Interviewer: A tryptophan on a strand of the target stands out at this site, with several nanobody residues gathered around it. The target is a DUF4031 domain-containing protein from Pseudomonadota.

Its sequence is: MAVYVDAAIWKWVGHRWCHLLADDTDELHRFAAQLGIKRSSYQGPPKTSAPHYDITGFERDRAVRLGAIECSREEIVAVFRRVRVPRGKMRR

The starting nanobody is: QLQLVESGGGLVQAGGSMRLSCAASGSVDLYPMGWHRQAPGKQRELVAAIHRDLLYYDDSVKGRFTISRDNTKNTVYLQMNSLKVEDTAVYYCARAEGIGGPLKYWGQGTQVTVSS

In silico complex, binder last:
């Protein structure tokens, strides 16, 4: 099971931001906790289609040191598609 | 469609205090939220923002304004203390679609007028 980050290119209010994802949602939560990120910051179904956290560039640096895989834009999009909830949430 | 409704504006003497509220029809804790203001003849400017446990304030309001939220009420607040005539503006609440997304949702604004 792996944890993934994309590039911290999204500037917002004095921070650079990126996303934290994982193949397994329980692993996602455990990894976010290691970064000191509160569970209340979790974004996932039903509110968003893909389980993830928004993280800062500083948190990203720590994540990579803890074993998170750095992804290109194309790679992180593939991860998002892989982990999204396909039933119910995406029904038209 | 997310709706944002600001309230709490009005007339206040310089040095006074006022609290603005932004009631949302949806979640305020999972998305970047901000307060902007627009004075007559000026561009709209970001005053304060909140995402997760991280806060931002414009230098002109640091130490005087406090942004907060109550997730049980889906409401964001702006506590404004030590108000100055220069703080006179229409104040707008806004929410982004997410990090990297546009500020898509805006309220209609609430007027704050600070008299000397």
């Amino acid at each position: 099971m792996a944890v993934y980050v994309d590039a911290a290119i999204w500037k917002w209010v004095g921070h650079r931001w990126c996303h934290l994802l994982a193949d397994d949602t329980d692993e996602l939560h455990r990894f976010a906790a290691q970064l000191g990120i509160k569970r209340s910051s979790y974004q996932g179904p039903p509110k968003t289609s893909a389980p993830h956290y928004d993280i800062t560039g500083f948190e990203r640096d720590r994540a990579v040191r803890l074993g998170a895989i750095e992804c290109s834009r194309e790679e992180i999009v593939a991860v998002f598609r892989r982990v999204r909830v396909p039933r119910g949430k995406m029904r038209r | 469609q997310l709706q944002l409704v600001e309230s709490g504006g009005g007339l206040v003497q310089a040095g006074g205090s006022m609290r603005l509220s932004c009631a949302a029809s949806g979640s305020v804790d999972l998305y970047p939220m901000g307060w902007h203001r627009q004075a007559p003849g000026k561009q709209r400017e970001l005053v304060a923002a909140i995402h997760r446990d991280l806060l931002y304030y414009d230098d002109s309001v640091k130490g005087r304004f406090t942004i907060s939220r109550d997730n049980t009420k889906n409401t964001v607040y702006l506590q404004m203390n030590s108000l100055k005539v220069e703080d006179t503006a229409v104040y707008y609440c806004a929410r982004a679609e997410g990090i990297g997304g546009p500020l898509k949702y805006w309220g209609q604004g609430t007027q704050v007028t600070v008299s000397s």

How do they meet?

Designer: Numbering sequentially along each chain, that tryptophan is target W12, and all three of the binder's CDR loops touch it. Every structure and outcome here is a prediction, with no binding measurement behind it.

Interviewer: What does the binder swap Y56H do in CDR2?

Designer: Computed binding stays about level. Histidine rests against target V13 as tyrosine does, so the smaller ring seems to do the same job. The start remains the running best.

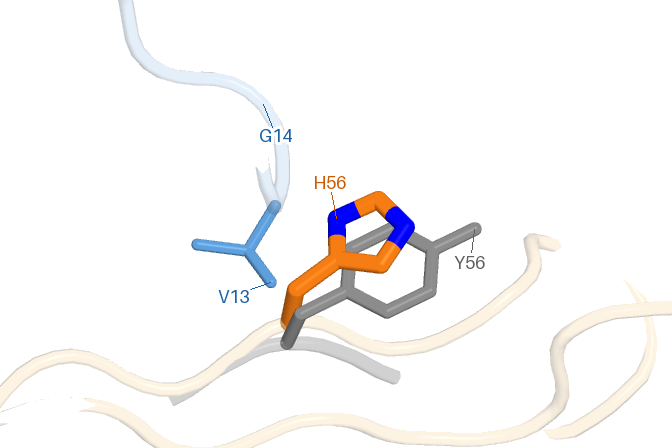
Y56H beside target V13 and G14, with the old side chain gray, the new one orange and target residues blue. Only one of the repeated predictions is pictured each time, with dashes for its possible hydrogen bonds; the description keeps to bonds found in a majority of the models.

Interviewer: And Y56Q at the same position?

Designer: Computed binding goes up sharply. Glutamine keeps the V13 contact and adds a hydrogen bond to the backbone of target G14, which its flexible amide may reach more easily than either ring. Contacts around target W12 shift too: binder L46 and the I50 backbone engage it, while H51 and I99 let go. This candidate becomes the running best.

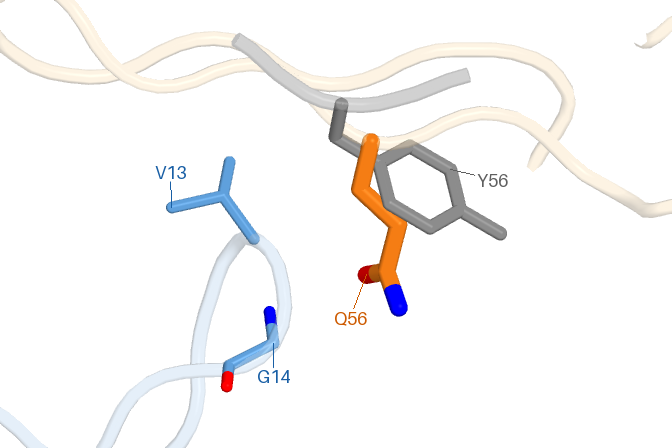
Y56Q with target V13 and G14.

Interviewer: What about R52G+Q56S, both in CDR2?

Designer: That pair sends computed binding far down. Binder R52 lies against target W17 and S41, hydrogen-bonds to the D54 backbone and forms a salt bridge with E59. Glycine has no side chain to offer, and serine may be too short to reach target G14. The candidate has no reliable pose, and the blame cannot be divided between the swaps.

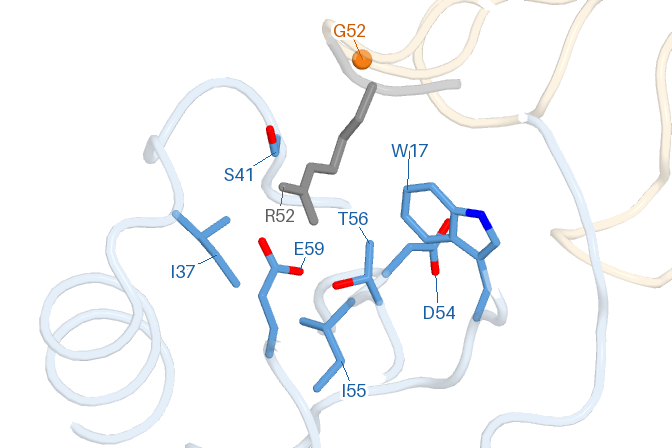
R52G laid onto the earlier design's pose, near target W17, S41, D54 and E59.

Interviewer: How does I99E fare in CDR3?

Designer: Computed binding falls steeply. In the running best, the isoleucine nestles among target W10, W17, C18, H19 and D54. Glutamate would put a negative charge among aromatic rings and beside an aspartate, which may be why no convincing complex emerges.

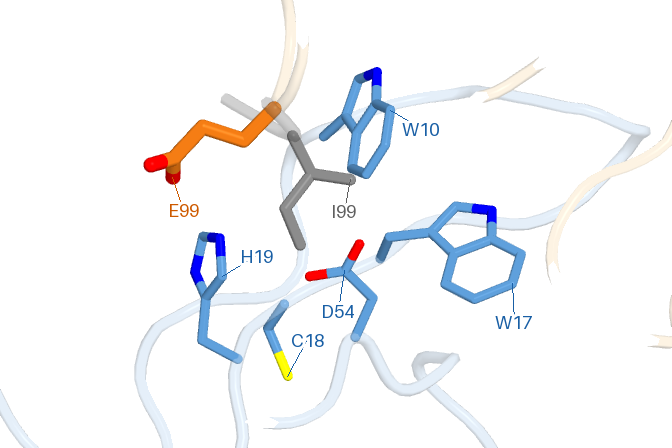
I99E among target W10, W17, C18, H19 and D54.

Interviewer: Back in CDR2, what happens with H51P?

Designer: There is a large drop in computed binding, and the binder's placement becomes uncertain. The histidine touches target W17 and hydrogen-bonds to D54. Proline cannot donate that bond, and its ring could also distort the loop.

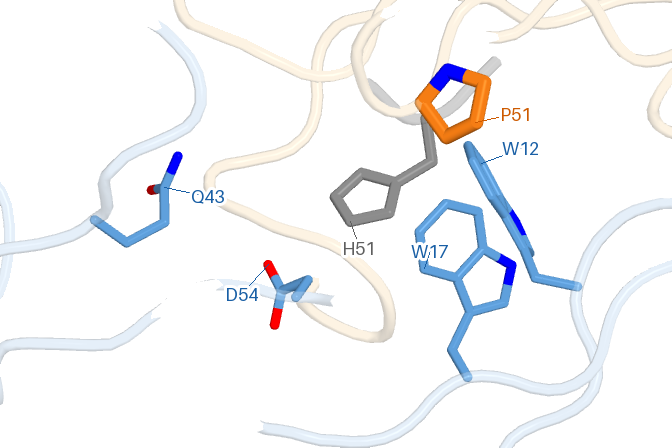
H51P with target W12, W17, Q43 and D54.

Interviewer: And proline in CDR3, I99P?

Designer: Computed binding again goes far down, with no dependable pose. Proline is uncharged, so charge alone cannot explain both results at this position. I infer that the patch around target W10 and W17 suits isoleucine's branched, nonpolar shape.

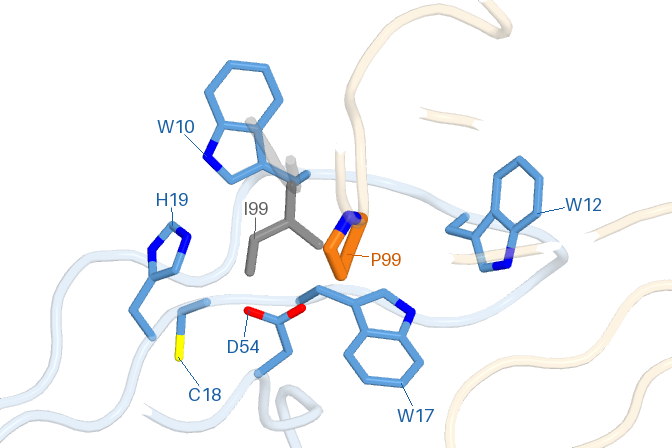
I99P near target W10, W12, W17 and D54.

Interviewer: What does R52Q do by itself?

Designer: It lowers computed binding greatly and leaves the docking unresolved. Glutamine can form hydrogen bonds, but it is neutral and shorter than arginine. Losing the salt bridge to target E59, and some reach along W17, is a plausible cause.

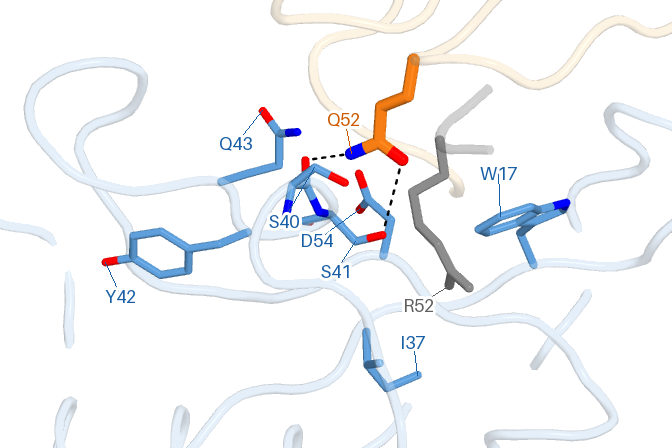
R52Q near target W17, I37, S41 and D54.

Interviewer: Over in CDR1, how about P32V?

Designer: Computed binding drops heavily. The proline sits against target W10 and W12. Valine is also small and nonpolar, so the ring's fit against tryptophan, or its stiffening of the loop, may be what counts. The new pose is too uncertain to tell.

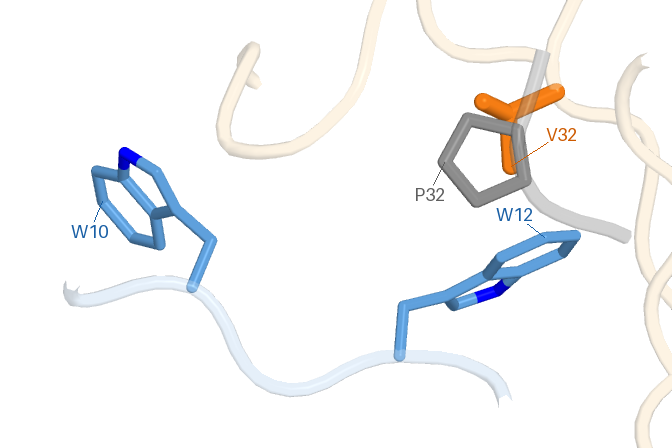
P32V with target W10 and W12.

Interviewer: What comes of A49M in CDR2?

Designer: A steep fall in computed binding. Alanine's methyl group already meets target W12, and there is probably no room for methionine's longer chain, though no trustworthy structure confirms a clash.

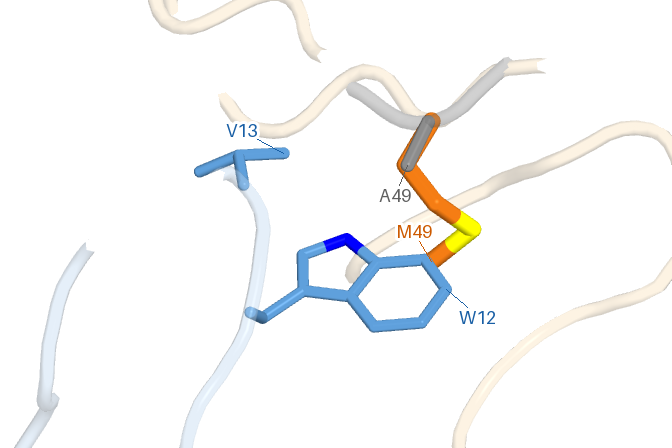
A49M laid onto the earlier design's pose, beside target W12 and V13.

Interviewer: And G100L in CDR3?

Designer: Computed binding goes down a long way, with no settled complex. The glycine only grazes target W10, so lost contact explains little. Leucine may crowd the site, or the loop may need backbone angles that glycine adopts more readily.

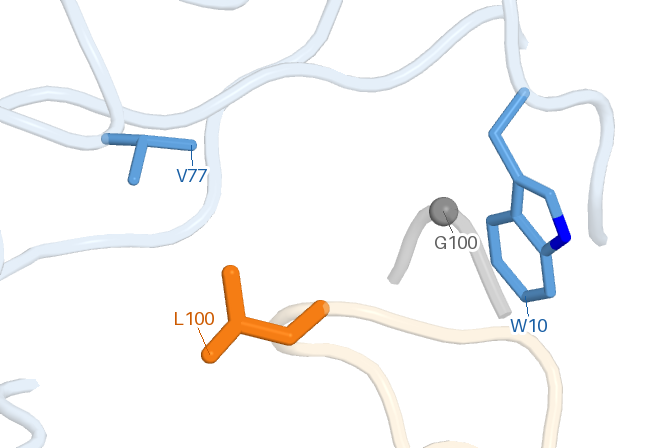
G100L laid onto the earlier design's pose, with target W10 and V77.

Interviewer: Where does R52V land?

Designer: Far below the running best in computed binding, and without a credible pose. Valine is nonpolar but short, and it cannot pair with target E59 or offer a side-chain hydrogen bond to the D54 backbone. Together with glutamine, it suggests that this position depends on arginine's combination of length and charge.

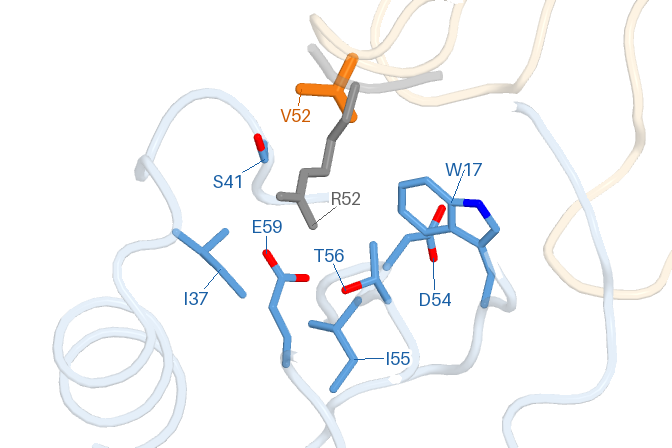
R52V laid onto the earlier design's pose, near target W17, S41, D54 and E59.

Interviewer: What about L55N, further along CDR2?

Designer: Computed binding hardly moves. Leucine and asparagine both just brush target V13, so polarity seems to matter little here. The running best keeps leucine.

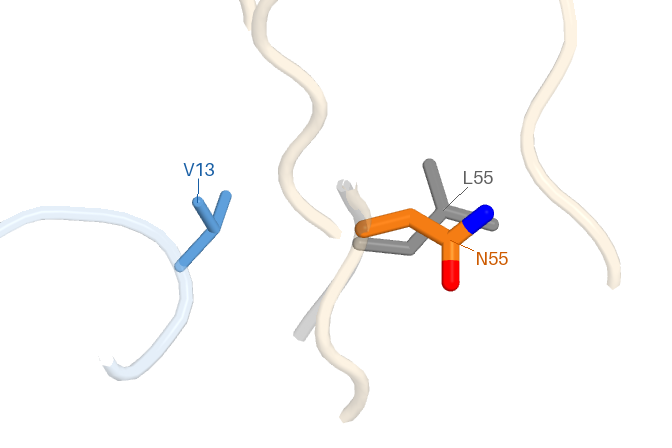
L55N beside target V13.

Interviewer: How does the CDR3 swap L103F turn out?

Designer: Computed binding plunges. The leucine leans on target W12, and a broader, rigid phenyl ring may not fit the same space. That is an inference, since the candidate cannot be placed with confidence.

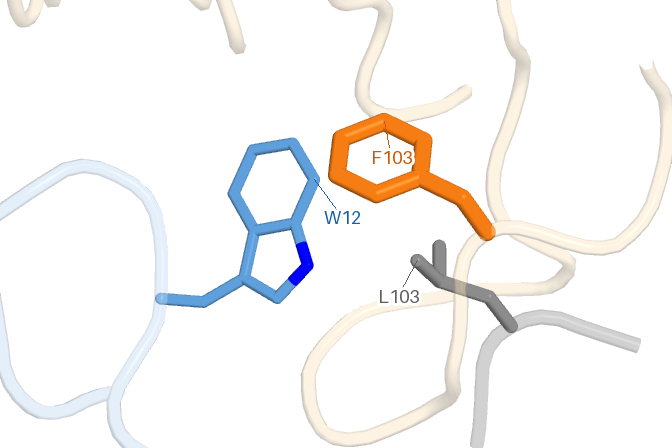
L103F beside target W12.

Interviewer: And L30N in CDR1?

Designer: Computed binding goes up. Asparagine keeps leucine's contacts with target S41 and Q43, including the backbone hydrogen bond to Q43, and adds a hydrogen bond to the S40 backbone. An amide seems better suited to this polar patch. Nearby, binder D29 trades its salt bridge with target K47 for a backbone hydrogen bond, and binder Y31 comes against K47. L30N joins Y56Q in the running best.

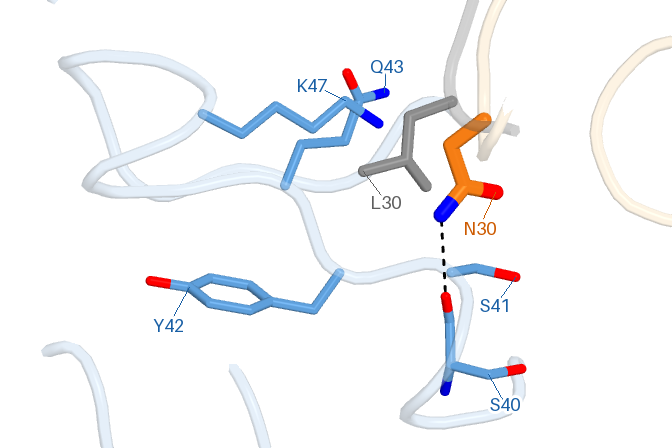
L30N with target S40, S41, Y42, Q43 and K47.

Interviewer: What does M33L+I50A do, across CDR1 and CDR2?

Designer: The pair raises computed binding, and both swaps are carried forward. The contacts do not show why: before and after, binder position 33 skims target W12 and position 50 makes a backbone hydrogen bond to it. Neither swap can be credited alone.

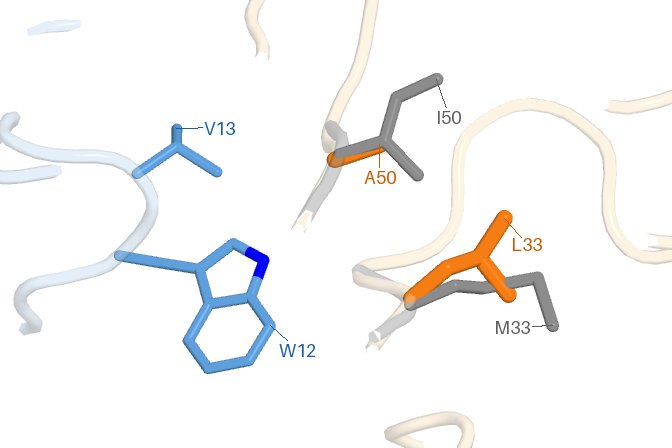
M33L+I50A with target W12 and V13.

Interviewer: How about Y31W in CDR1?

Designer: Computed binding goes down. Tyrosine lightly touches target K47, whereas tryptophan settles against T48. The larger ring might disturb the loop, but the contacts give no clear cause. Tyrosine stays.

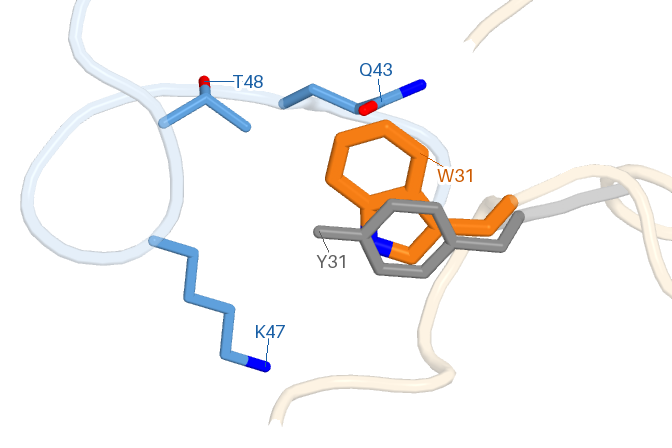
Y31W with target Q43, K47 and T48.

Interviewer: Which candidate ranks highest overall?

Designer: The one carrying L30N+M33L+I50A+Y56Q. Its computed binding is far above the start's, and its interface is predicted with confidence.

Its sequence is: QLQLVESGGGLVQAGGSMRLSCAASGSVDNYPLGWHRQAPGKQRELVAAAHRDLLQYDDSVKGRFTISRDNTKNTVYLQMNSLKVEDTAVYYCARAEGIGGPLKYWGQGTQVTVSS

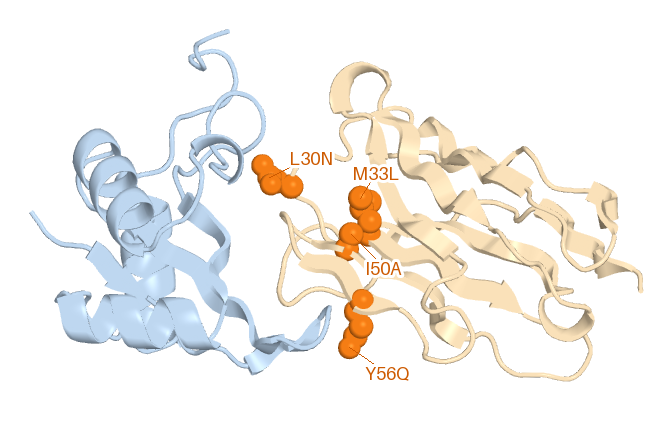
The whole final complex, with the target pale blue, the binder pale orange and the side chains that differ from the start as orange spheres.

Interviewer: So what does this target want from a binder?

Designer: The predictions favor closely fitting nonpolar side chains around its tryptophans. Binder P32, L46, A49 and L103 meet target W12, while binder I99 lies against W10 and W17. Beside that patch, they favor a histidine at binder 51 to hydrogen-bond with target D54, and a long, positive arginine at 52 to reach the D54 backbone and E59. Binder D29 also pairs with target K47 in the final model.

They also favor amides that can bond to the target's backbone: glutamine at binder 56 for G14, and asparagine at 30 for S40. Binder L33 and A50 are favored as a pair, and position 55 tolerates either leucine or asparagine.

In the binder, the predictions argue against extra bulk at 31, 49, 100 and 103, glutamate at 99, proline at 51 or 99, and giving up P32 or R52.